User: How can a small protein satisfy a site that combines strand backbone, nonpolar side chains and charged groups? My target is acyl dehydratase from Propionibacteriaceae, and the design is a 69-residue minibinder.

Target: MSPTSTRTPVPAAGHQVEVGTPLPQTTVHLTRADLIRYAGASGDLNPIHWSDRFAEAIGMPGVVAHGMFTMALAVKTVTDWVGDPGAVRACSTRFTRPVVVDELDGVDVVFTGAVSAVEGRRVTVTVEAVSGGVKVLGATRVEVERA

Starting binder: QKKSLEMKFDDDDYTVIIRAELFDDGEIEFSFRITPKNSKRQLSESTLARIIVRPANKLHREFQKLLNQ

Model: The complexes are modelled, so every structure and binding outcome here is a prediction rather than a measurement. The binder's third strand pairs with a target strand: binder I28, F30, F32 and I34 make backbone hydrogen bonds to target F95, T93, C91 and R89, respectively. The binder's helix meets target Y38, S42 and M68. Each variant is made from the best design so far, the template, and judged against it. Replacements are always in the binder and carry forward only when the variant improves on the template.

User: Should L43H/A56K be considered a gain-of-binding variant?

Model: No, it is predicted to lose binding heavily. In the template, loop residue L43 rests on target G86, and helix residue A56 just grazes target M68. Polar or charged groups may suit these spots poorly, but the variant cannot be placed reliably on the target, so its contacts are unknown.

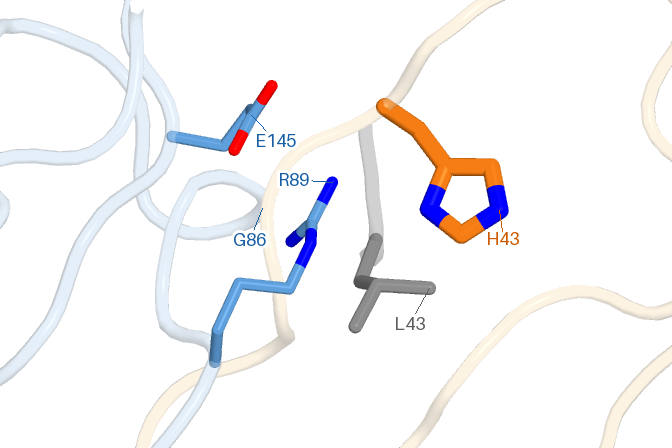
L43H overlaid on the template's pose, with the old side chain gray, the new one orange, and target G86, R89 and E145 blue. These views use one predicted model apiece and draw its polar contacts as dashes; the description keeps to bonds found in a majority of the models.

User: Does F32I/L48Y confer improved recognition of the target?

Model: No, predicted recognition worsens. The binder's F32 ring lies against target M71, V75, V88, A90 and C91, whereas isoleucine keeps the backbone bond but reaches only M71 and C91. On the binder's helix, Y48 gives up leucine's contact with target V88. Thinner nonpolar packing is a likely cause, though binder I28 also loses its backbone bond.

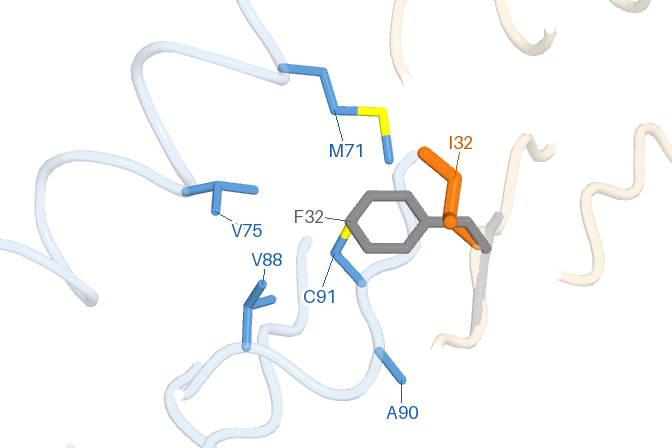
F32I beside target M71, V75, V88, A90 and C91.

User: Does F32L/R41K undermine what the template already does well?

Model: Yes, it is predicted to undermine binding. Binder L32 stays paired with target C91 but loses the ring's other partners. Binder R41, in a loop, only brushes target G86 and R89, and lysine makes no lasting contact, so the missing ring seems the likelier cause.

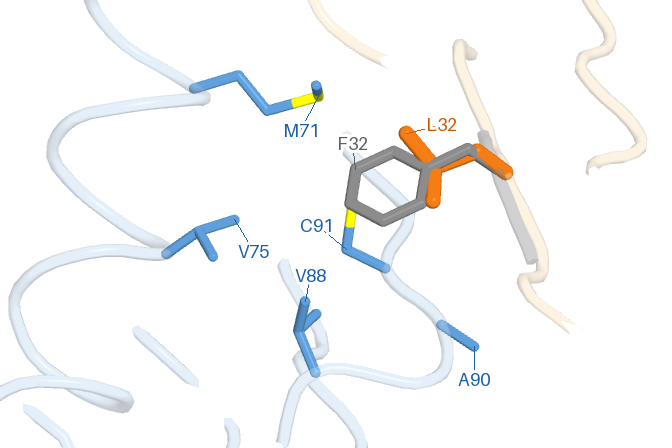
F32L with target M71, V75, V88, A90 and C91.

User: Is S31V/A56W expected to keep, gain or lose binding?

Model: It is expected to lose a great deal. Strand residue V31 touches target S92 as serine does. W56 reaches target M68 and F95, while its helix neighbour N57 trades a hydrogen bond with target Y38 for one with the S42 backbone. The bulky indole may shift the helix, costing more than its packing returns.

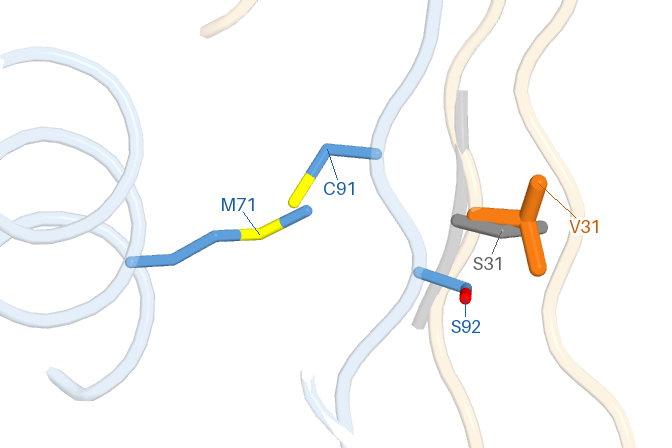
S31V near target M71, C91 and S92.

User: State how I34E/P36E alters the interaction with the target.

Model: The modelled interaction is greatly diminished. Both positions, late in the binder's pairing strand, already meet target R89, and both glutamates form salt bridges with it, while binder F32 loses target V75. These contacts hardly explain so large a decline, though exposed salt bridges often fail to repay the cost of shedding water.

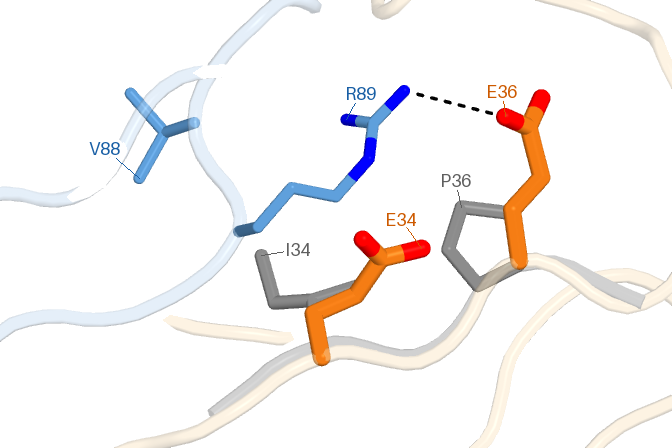
I34E/P36E beside target V88 and R89.

User: If we introduce F23M/I28W, should we expect the binder to improve?

Model: No, expect a decline. M23, on the binder's second strand, lies against target R94 as phenylalanine does. Binder W28 keeps the backbone bond to target F95 and adds packing there, and binder E45 and A56 settle against target P85 and M68. The added contacts leave the loss unexplained.

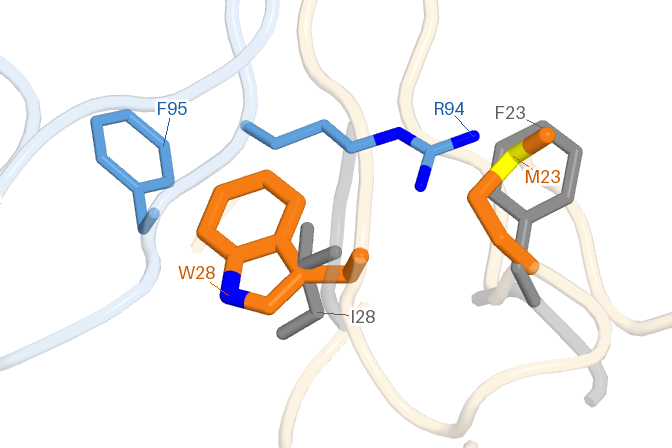
F23M/I28W with target R94 and F95.

User: Should E29D/F30L count as a gain-of-binding variant?

Model: No, predicted binding falls sharply. In the pairing strand, D29 adds a salt bridge to its contact with target R94, and L30 retains the ring's partners, target M68, M71 and F95. Elsewhere, binder R61 gains a salt bridge to target D44, while binder L43 and N57 lose packing. Leucine may fill the space less well than a flat ring, but either replacement could be responsible.

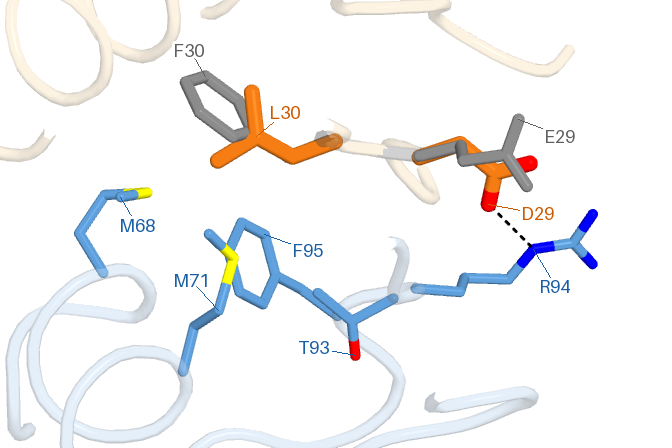
E29D/F30L against target M68, M71, T93, R94 and F95.

User: Does F23D/I34D improve recognition of the target?

Model: No, computed recognition is far worse. In the template, F23 leans on target R94 and I34 pairs with the backbone of target R89. Aspartates might seem to complement those arginines, but no dependable bound arrangement emerges. Aspartate generally suits strands poorly, so it may unsettle the binder's sheet.

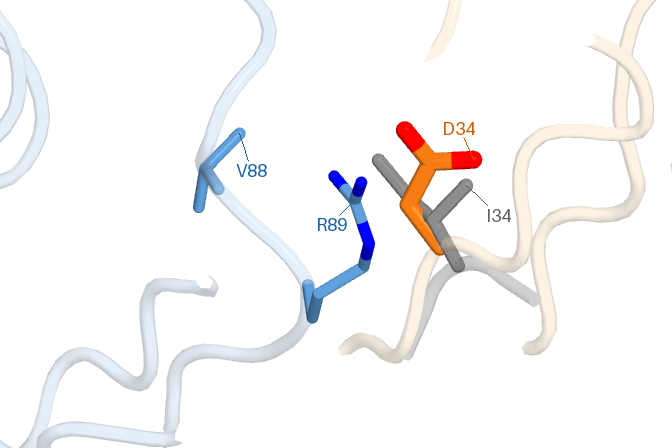
I34D near target V88 and R89.

User: Does R33G/L43A undermine the template's strengths?

Model: Yes, it weakens predicted binding. Binder R33 lies on target A90 and forms a salt bridge with target E143, despite the like charge of nearby R122. Glycine removes attraction and repulsion together and may loosen the strand. In the binder's loop, A43 merely skims target P85 and G86, so lost leucine packing may contribute too.

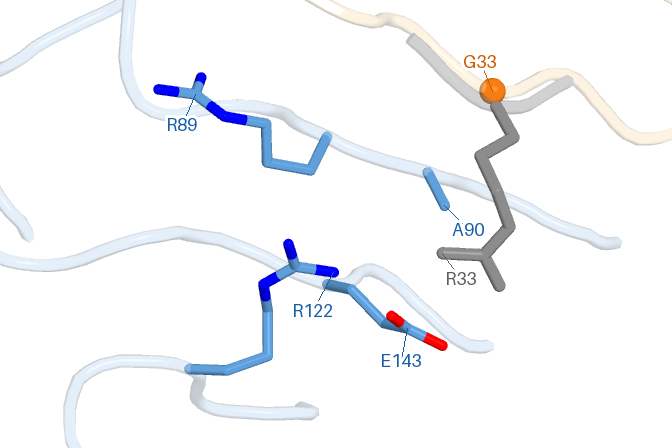
R33G with target R89, A90, R122 and E143.

User: Is E29F/P36W likely to keep, gain or lose binding?

Model: It is predicted to lose binding. Binder F29 adds target S92 to the existing R94 contact, and binder W36 meets target R89 as proline does. However, binder E27 shifts its packing from target R94 to T96, and binder L43 and N57 come away from target G86 and S42. The large rings may disturb the overall fit.

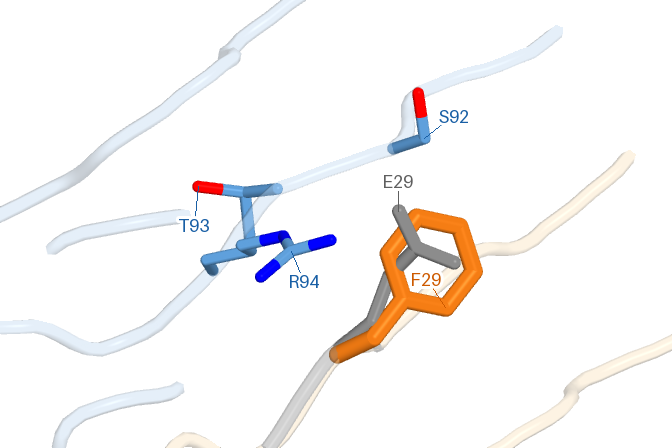
E29F beside target S92, T93 and R94.

User: State how E27T/I28T changes the interaction.

Model: The modelled interaction is enhanced, and this variant becomes the template. Binder T27 exchanges glutamate's salt bridge with target R94 for a hydrogen bond and touches target T96. Binder T28 keeps its backbone bond to target F95 and adds packing there, while binder E45 reaches target P85. Threonine's branched side chain favors strands and may steady the pairing, though neither replacement can be credited alone.

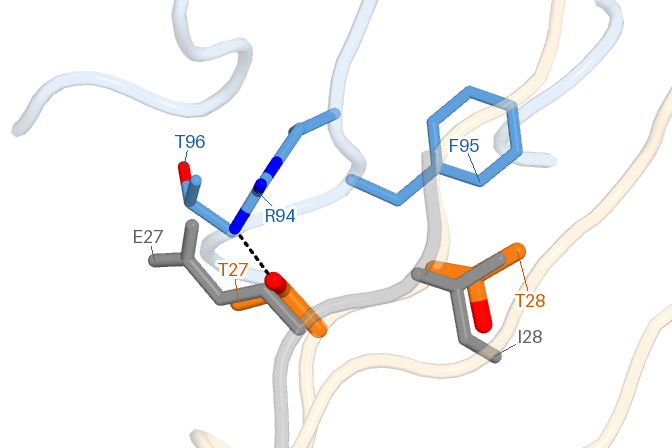
E27T/I28T along target R94, F95 and T96.

User: If we introduce P36M/H60N, should we expect an improvement?

Model: Yes, improvement is expected, and both replacements join the template. M36, at the end of the pairing strand, rests on target R89, and helix residue N60 on target M68, just as their predecessors do. Flexible methionine might fit arginine's nonpolar stem better, but the unchanged partners do not reveal which replacement helps.

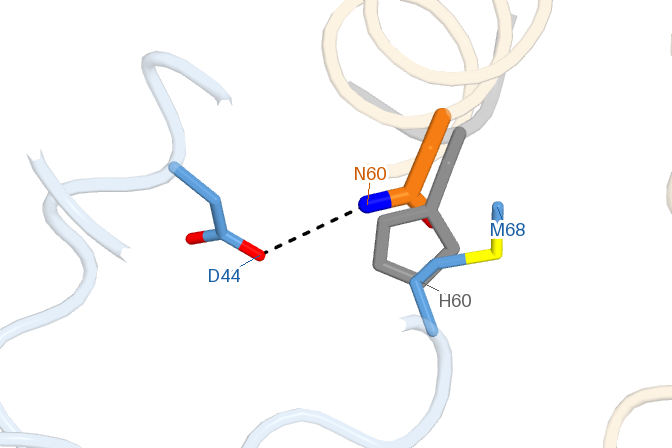
H60N near target D44 and M68.

User: Should F32L/A56L be considered a gain-of-binding variant?

Model: No, a large loss is predicted. Binder L32 keeps target C91 but lets go of M71, V88 and A90, and binder T28 stops packing against target F95. New contacts from binder L56 to target M68 and binder I34 to target V88 apparently cannot compensate. The other variants that enlarge A56 also fare badly, though each carries a second replacement.

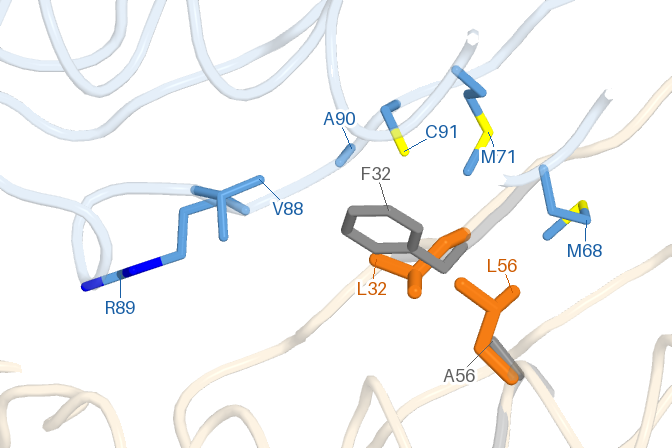
F32L/A56L with target M68, M71, V88, R89, A90 and C91.

User: Does F30A/I52M confer better recognition?

Model: No, predicted recognition worsens greatly. Binder A30 keeps the backbone bond to target T93 and contact with F95, but no longer reaches M68 or M71. Helix position 52, previously without a stable contact, now meets target A72 and Y38, while binder N60 loses target M68 and binder R61 loses its bond to target S42. Removing the ring plausibly leaves a hollow around which the helix shifts.

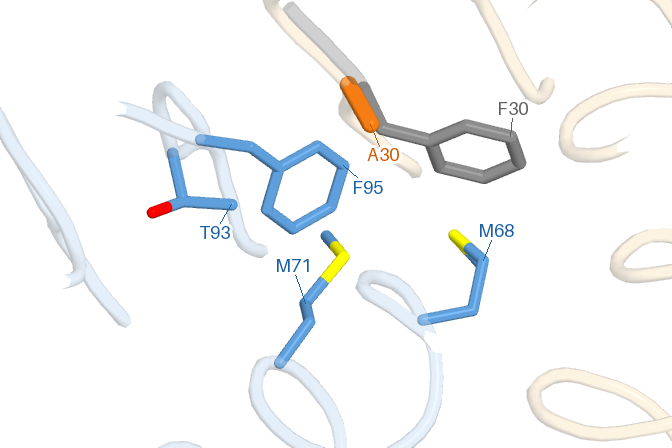
F30A facing target M68, M71, T93 and F95.

User: Does F30A/Q64E undermine what the template does well?

Model: Yes, severely, according to the prediction. Helix residue E64 gains a hydrogen bond to target N46, where glutamine has no regular partner. Yet binder A30 again loses target M68 and M71, and binder N60 and R61 lose the same contacts as before. That repetition with a different companion points toward F30A.

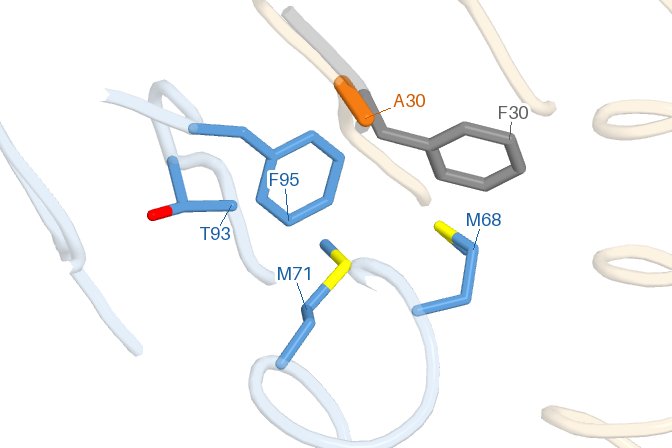
F30A with target M68, M71, T93 and F95.

User: Would F32L/Q42N be expected to keep, gain or lose binding?

Model: A large loss is expected. Binder L32 holds target A90 and C91 but misses M71 and V88. Binder I34 picks up target V88, while binder L48 moves from it to target P85. Loop position 42 remains marginal, near target D84, so the absent ring is again the stronger suspect.

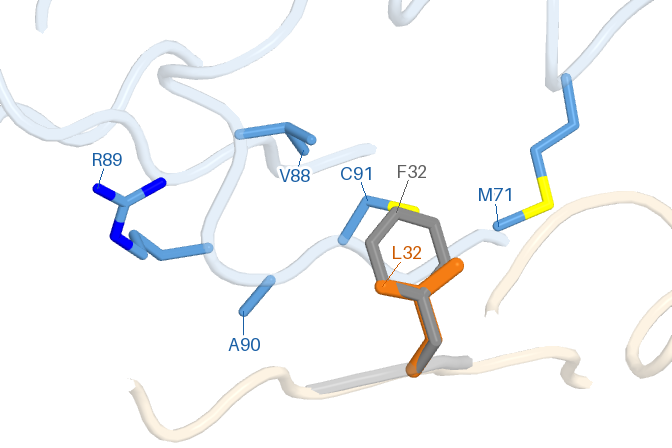
F32L beside target M71, V88, R89, A90 and C91.

User: State how D10E/Q42N alters the interaction.

Model: It leaves the predicted interaction about the same, so the template stands. Position 10, on the binder's first strand, has no persistent target contact with either residue. Binder Q42 grazes target D84, and asparagine grazes D84 and G86. Q42N thus appears tolerated, which further implicates F32L in the preceding variant.

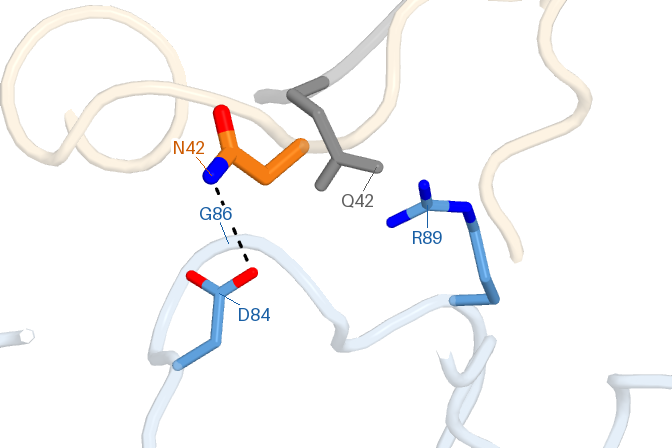
Q42N near target D84, G86 and R89.

User: Which design is best overall?

Model: The one carrying E27T/I28T/P36M/H60N, which has a confidently modelled interface and is predicted to bind better than the start.

Final binder: QKKSLEMKFDDDDYTVIIRAELFDDGTTEFSFRITMKNSKRQLSESTLARIIVRPANKLNREFQKLLNQ

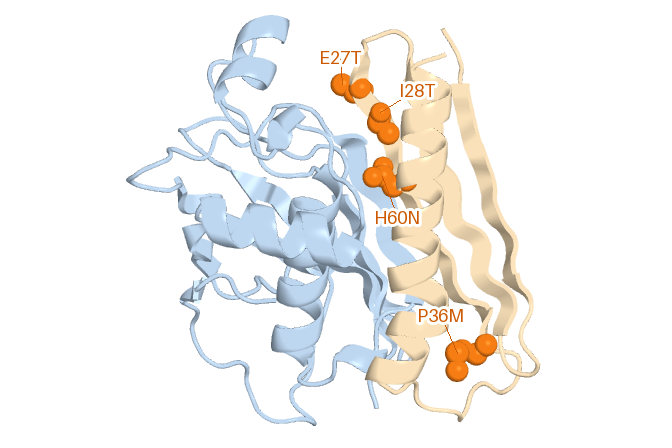
The whole final complex, with the target pale blue, the binder pale orange and the side chains that differ from the start as orange spheres.

User: What does this target want from a binder?

Model: The predictions favor a strand paired along target R89 to F95, with phenylalanine at binder positions 30 and 32. F30 covers target M68, M71 and F95, and F32 covers target M71, V88, A90 and C91. Every variant that shrinks either residue declines even though its backbone bond survives, suggesting that pairing needs nonpolar packing beside it.

Around that core, they favor threonines at binder 27 and 28, facing target R94 and F95, and binder M36 with N60, against target R89 and M68. Each is supported only as a pair. The favored design also keeps binder R33 opposite target E143, leucines at binder 43 and 48 against target G86 and V88, a small residue at binder 56, and the hydrogen bond from binder N57 to target Y38.

With the caution that replacements always come in pairs here, the predictions argue against adding acids at binder 23, 34 or 36 merely to match the target's arginines, and against large aromatics at binder 28, 29, 36 or 56. They favor preserving the fit of the strand and its two rings over collecting extra contacts.